The site on this DUF4307 domain-containing protein from Actinomycetota mixes charged and greasy side chains along β-strands, with loops nearby. A nanobody has to cover the nonpolar surface while finding partners for any polar groups it buries. All structures and binding effects here are computed, and none is measured.

Target sequence: MSQDKSQFDFNDRYGIKPARTWVRYAAVTAVLGAAWLLWAGLHHAQPALRSELISFITQDPRNPEIRYSIYREDGSQKVICTLAARDFDMNVVGQIEDTIEAGAKDVQRVISIPTRADAVNVGIERCRLIP

Starting nanobody: QVQLVESGGGLVQAGGSLRLSCAASGRTDSINFRGWFRQAPGKEREFVAAIGVRSGGTYYADSVKGRFTISRDNAKNTVYLQMNSLKPEDTAVYYCAANDKGIEYGDEASGYDYWGQGTQVTVSS

Structure prediction before any mutation:
Amino acid sequence: MSQDKSQFDFNDRYGIKPARTWVRYAAVTAVLGAAWLLWAGLHHAQPALRSELISFITQDPRNPEIRYSIYREDGSQKVICTLAARDFDMNVVGQIEDTIEAGAKDVQRVISIPTRADAVNVGIERCRLIP
Amino acid sequence: QVQLVESGGGLVQAGGSLRLSCAASGRTDSINFRGWFRQAPGKEREFVAAIGVRSGGTYYADSVKGRFTISRDNAKNTVYLQMNSLKPEDTAVYYCAANDKGIEYGDEASGYDYWGQGTQVTVSS
Repeated sequence: MSQDKSQFDFNDRYGIKPARTWVRYAAVTAVLGAAWLLWAGLHHAQPALRSELISFITQDPRNPEIRYSIYREDGSQKVICTLAARDFDMNVVGQIEDTIEAGAKDVQRVISIPTRADAVNVGIERCRLIP
Repeated sequence: QVQLVESGGGLVQAGGSLRLSCAASGRTDSINFRGWFRQAPGKEREFVAAIGVRSGGTYYADSVKGRFTISRDNAKNTVYLQMNSLKPEDTAVYYCAANDKGIEYGDEASGYDYWGQGTQVTVSS
């Protein structure tokens, strides 16, 4: 009897909260964190617009060619891709914006990029949807 | 300013071969891409093949890859399409085309500035 009361009083004196209260806060935080990670993963797993470099040719270094593709979830949206050709020092020596009209969801393009100096590399800088 | 003339079309049996030619004349020094398109009756014009005339890069529609070969002779300003293992579904009017910027796979006319008159290819079963 008195030892149970003393044990009970020690817990109150130290201000120790039941472990279940802290476990509940930890569980809620873990669920919210997991939900946020799932939400972030789903946003990255199926983006509305994807782009991929397939190949490039710099055999004529003043007119390099790039072959690239895009995938868009909504074919009614236009896509603009910024394409850049770079020299050996990684300076941009040519840049164009390629507009892909509304249409197919999967589109492959081959583009020639005129440059002001010899290019050794061509790539996709970015692509965006246009409402 | 640029004229394109196709030749080499005709009638051929399934499994046969044809070679199409596209000669260019005029001011061709700005042309970066030459290509072939085709249009069957009642269908939209579709991309067949293209070549970067300065780069030598070749590009094909999936329906013809492995059967058709595009090539060039820059000295004659001529582009060729060697069509092997022909099928009845290859029956169409074949057009050559040229542009200075680029091509799009699966788009029948995007970005091409100059077109030939067309040559008929008929593949009998």

Residues are numbered sequentially along each chain, not by an antibody scheme. Every swap is in the nanobody.

## Mutant 1

Problem: What does S55R + I103E + Y105K, spanning CDR2 and CDR3, do to the starting design?

Solution: Predicted affinity falls, and the swaps are dropped. Originally, S55 hydrogen-bonds to target E65, I103 packs on target V110, and Y105 lies against target R67, Q108 and V110. The backbones at 103 and 105 also pair with the target's strand. The mutant finds no reliable placement. Charges may suit this partly greasy patch poorly, but no single swap can be blamed.

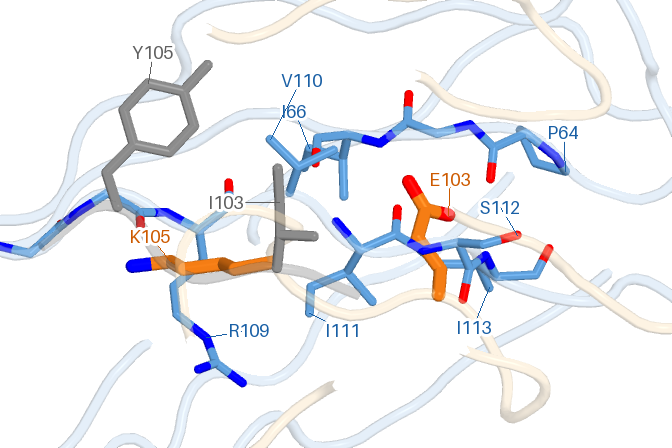
Y105K and I103E are laid onto the earlier pose near target Q108 and V110, with old side chains gray, new ones orange and target residues blue. Dashes in these pictures mark polar contacts in a single prediction; the description keeps to bonds found in a majority of the models.

## Mutant 2

Problem: How does the starting design respond to E104Q in CDR3?

Solution: Predicted affinity holds steady, and E104 stays. Glutamine keeps the packing on target V107 and R109 and trades the salt bridge to R109 for a hydrogen bond. The charge seems dispensable here.

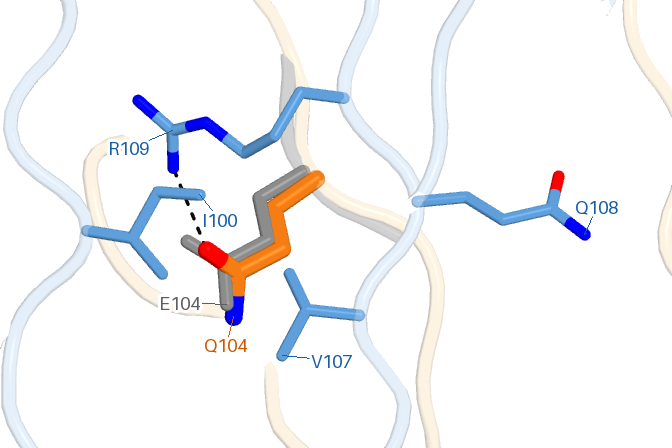
E104Q is shown beside target V107 and R109.

## Mutant 3

Problem: What follows from G52M in CDR2?

Solution: The swap is predicted to impair binding and is discarded. G52 only grazes target E65, and with methionine the complex cannot be modelled with confidence. There may be too little room for a long side chain.

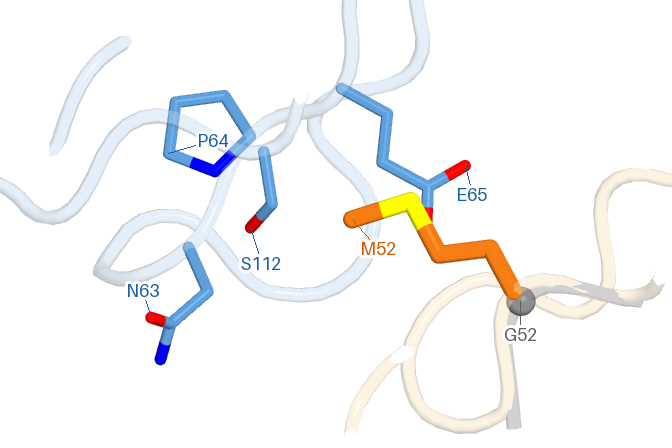
G52M is overlaid on the earlier pose near target N63 and E65.

## Mutant 4

Problem: What is the effect of I103F in CDR3?

Solution: It is predicted to improve binding, giving a new best design so far. Both residues pair backbone to backbone with target V110 and pack against it. The partner is unchanged, so the inference is that a broad, flat ring covers this valine better.

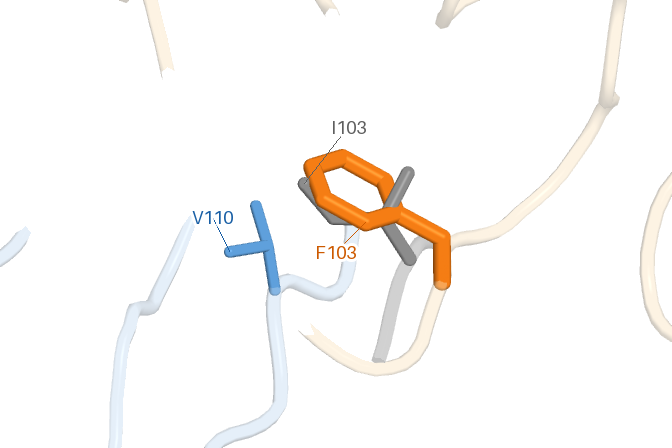
I103F is shown with target V110.

## Mutant 5

Problem: With F103 in place, how does D29S + N32Q + S55G, in CDR1 and CDR2, fare?

Solution: Predicted affinity rises sharply, and all three swaps carry forward. Position 29 has no lasting target contact before or after. The longer Q32 keeps N32's packing on target S112 and adds a hydrogen bond to its backbone. S55 packs on target I57 and E65 and hydrogen-bonds to E65, whereas G55 binds E65 through its backbone.

Elsewhere, the nanobody's K101 moves its backbone hydrogen bond from target S112 to R109, while its F33 loses packing on S112 and its E104 on R109. The credit belongs to the swaps as a group.

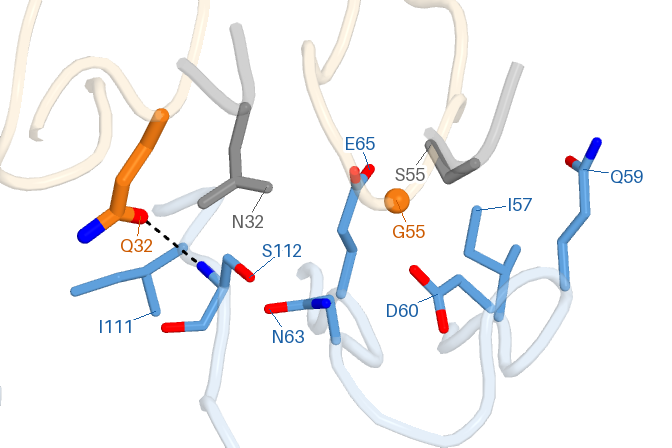
S55G and N32Q are shown with target I57, E65 and S112.

## Mutant 6

Problem: What does E104Q do in this new background?

Solution: Predicted affinity drops steeply, so E104 remains. The glutamate now packs only on target V107, and the mutant has no dependable pose. These contacts do not explain the contrast with mutant 2.

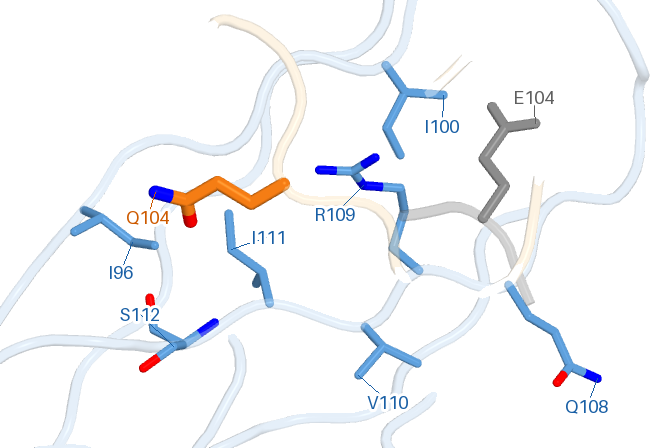
E104Q is laid onto the earlier pose near target Q108 and R109.

## Mutant 7

Problem: How does G55H in CDR2 compare with the best design so far?

Solution: It is predicted to impair binding severely and is set aside. G55 offers its backbone to target E65, while the histidine mutant settles on no clear pose. A ring may crowd the loop or disfavor a bend that glycine makes easily.

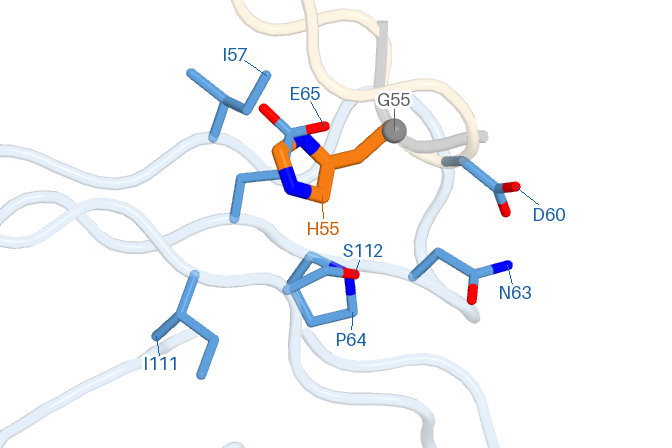
H55 replaces G55 on the earlier pose, near target N63 and E65.

## Mutant 8

Problem: What happens with F103M in CDR3?

Solution: A large fall in predicted affinity keeps F103 in place. Phenylalanine packs on target V110 and pairs with its backbone, but methionine yields no trustworthy complex. Being nonpolar is apparently not enough, and the rigid ring may matter.

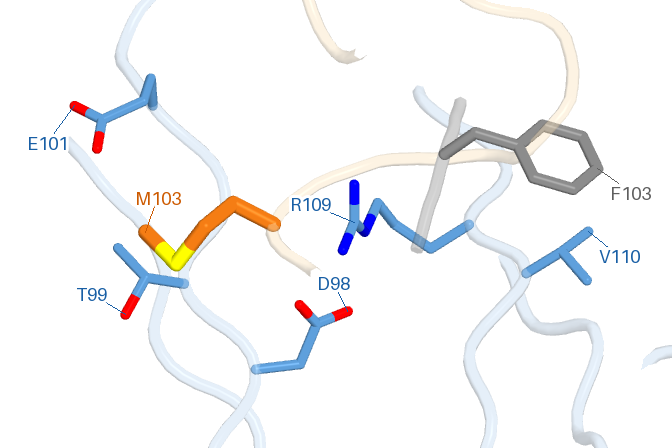
F103M is overlaid on the earlier pose near target R109 and V110.

## Mutant 9

Problem: What does the CDR2 swap G57P do?

Solution: Predicted binding is much weaker, and the swap is rejected. The nanobody's G57 makes a backbone hydrogen bond to target E65, and the mutant's placement is uncertain. Proline lacks a backbone NH and restricts the loop's shape, either of which could explain the loss.

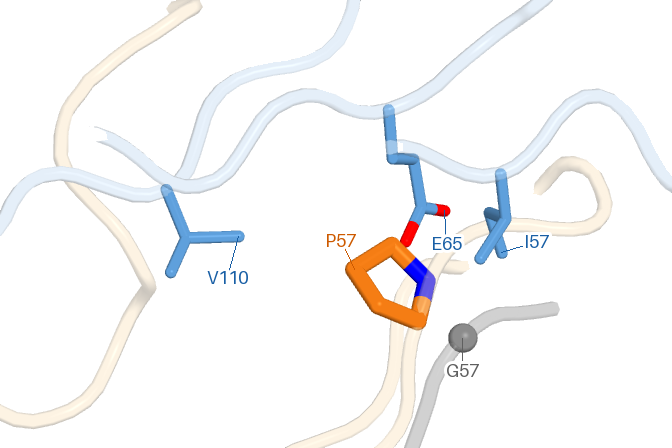
G57P is laid onto the earlier pose near target I57, E65 and V110.

## Mutant 10

Problem: How does Q32W + G55L + F103Y, one swap in each CDR, turn out?

Solution: The set is predicted to impair binding greatly and is not kept. Q32, G55 and F103 hydrogen-bond to target S112, E65 and V110 respectively, and the mutant has no convincing pose. Added bulk is a plausible cause, though tyrosine cannot be judged apart from the other swaps.

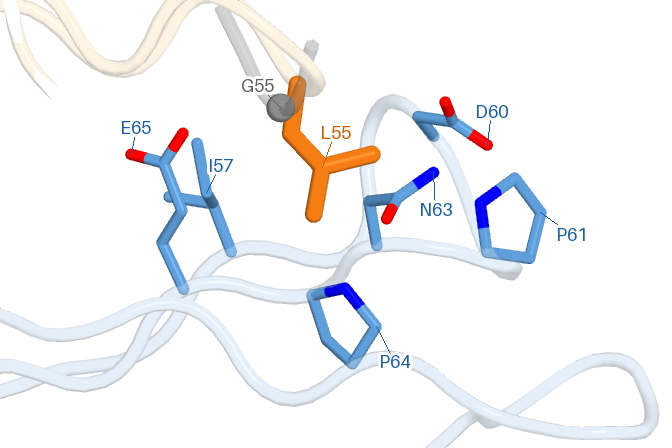
G55L is overlaid on the earlier pose near target N63 and E65.

## Mutant 11

Problem: What comes of E104G in CDR3?

Solution: Predicted affinity falls a long way, and E104 is retained. Glycine has no side chain to pack on target V107, and no reliable complex emerges. It may also loosen the backbone between the nanobody's F103 and Y105, which both pair with the target's strand.

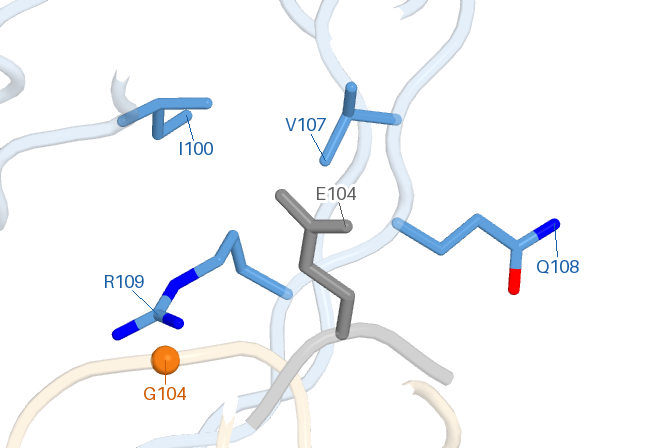
E104G is laid onto the earlier pose near target V107 and R109.

## Mutant 12

Problem: Further along CDR3, what does A109G do?

Solution: Predicted affinity rises, and this becomes the best design so far. Neither alanine nor glycine here keeps contact with the target, but the nanobody's F33 regains its packing on target S112. The effect is presumably indirect, perhaps through the way CDR3 settles.

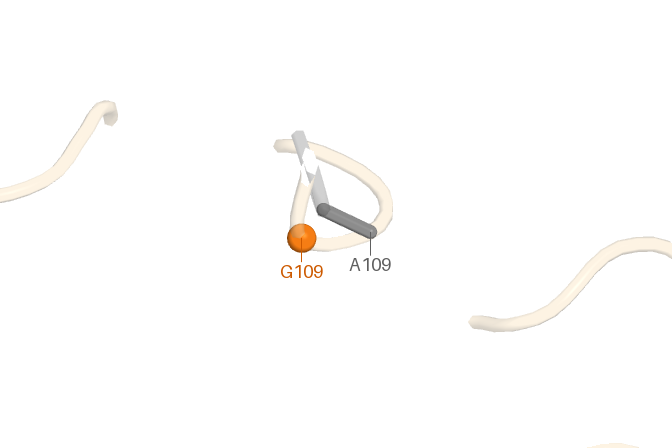
A109G is shown with no target residue close enough to draw.

## Mutant 13

Problem: How does R54K + F103L + Y105N, in CDR2 and CDR3, perform?

Solution: The combination is predicted to impair binding heavily and is dropped. R54 hydrogen-bonds to and packs on target N63, F103 covers target V110, and Y105 packs on target R67 and Q108. The mutant cannot be placed confidently. Each swap removes a flat group that may aid packing, but their shares are unknown.

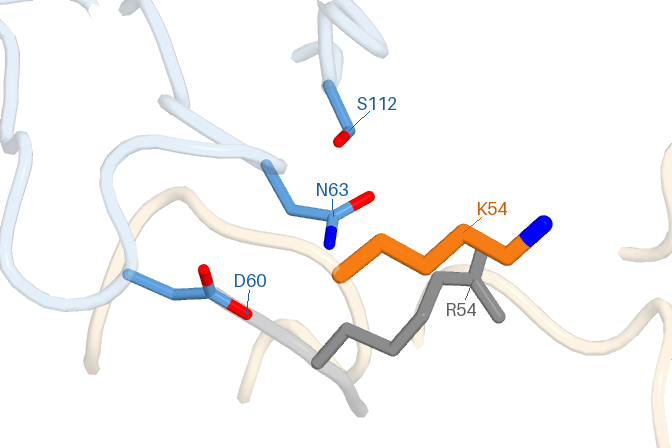
R54K is overlaid on the earlier pose near target D60 and N63.

## Mutant 14

Problem: What does E104Q do once the nanobody carries G109?

Solution: Predicted affinity is essentially unchanged, so E104 stays. Both side chains pack on target V107. Glutamine is thus neutral in two backgrounds and very costly in another, which makes a general need for negative charge unlikely.

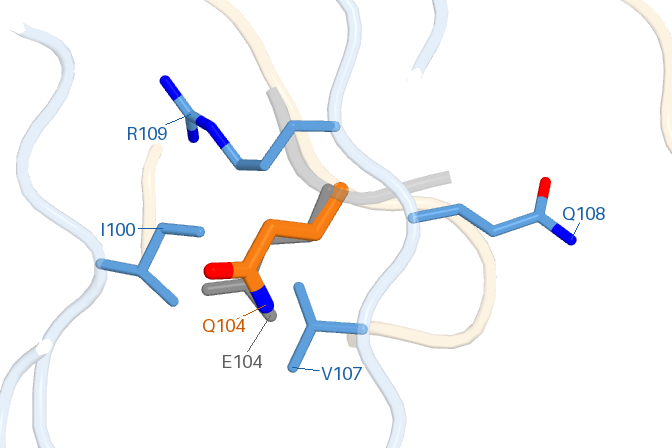
E104Q is shown with target I100, V107 and R109.

## Mutant 15

Problem: What is the result of Q32N + G55S + G57S in CDR1 and CDR2?

Solution: Predicted affinity falls sharply, and the swaps are discarded. N32 still packs on target S112 but loses the hydrogen bond to its backbone. S55 hydrogen-bonds to target E65, yet the backbone bonds to E65 from nanobody positions 55, 56 and 57 disappear, and S57 merely brushes target I57 and E65. The nanobody's R54 also loses its hydrogen bond to target N63.

The nanobody's K101 switches from target R109 back to S112, and its E104 regains packing and a salt bridge with R109, which do not compensate. This suggests that the glycine loop and Q32 matter, without separating their roles.

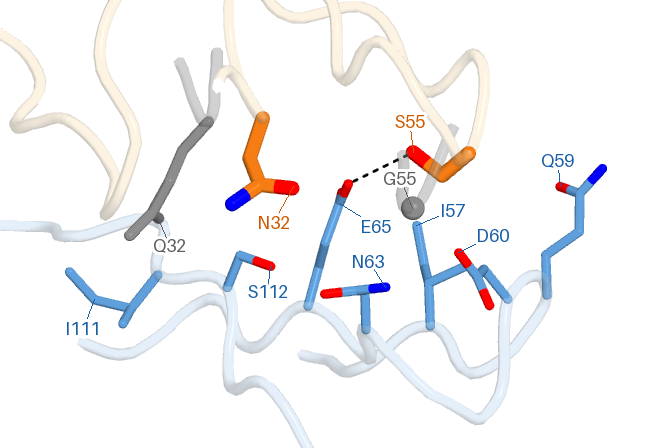
G55S and Q32N are shown with target I57, E65 and S112.

## What this target wants

The best design overall is mutant 12, which carries D29S + N32Q + S55G + I103F + A109G. Its interface is modelled with confidence, and its predicted binding is far stronger than the starting design's.

Final nanobody: QVQLVESGGGLVQAGGSLRLSCAASGRTSSIQFRGWFRQAPGKEREFVAAIGVRGGGTYYADSVKGRFTISRDNAKNTVYLQMNSLKPEDTAVYYCAANDKGFEYGDEGSGYDYWGQGTQVTVSS

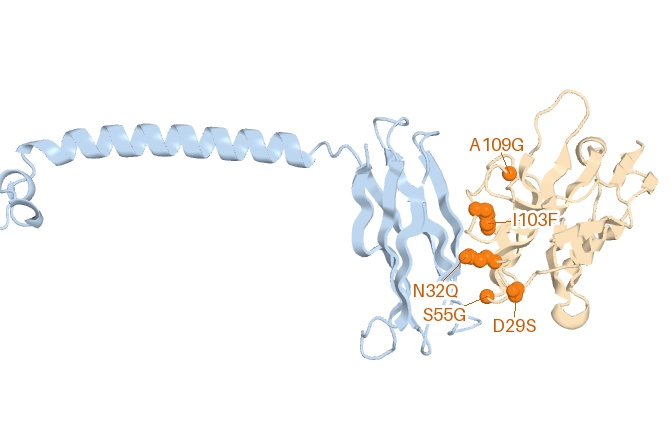
The final complex shows the target in pale blue and the nanobody in pale orange, with side chains changed from the start as orange spheres.

The predictions favor a CDR3 that pairs with the target's strand at Q108 and V110. Phenylalanine is the preferred cover for V110 at nanobody position 103, with Y105 against target R67 and Q108. Position 104 needs a side chain that reaches target V107, and glutamate is more dependable than glutamine. Glycine is favored at nanobody position 109, away from the interface.

In CDR2, the predictions favor glycines at 55 to 57, whose backbone binds target E65, supported by the nanobody's Y59 on E65 and its R54 on target N63. In CDR1, Q32 reaches the backbone of target S112, while F33 packs across target E65 and V110 to S112.

The swaps to avoid are those that put bulk at nanobody position 52 or 55, proline at 57, methionine at 103 or glycine at 104. Charges at 103 and 105 are also suspect, though they appear only in combination.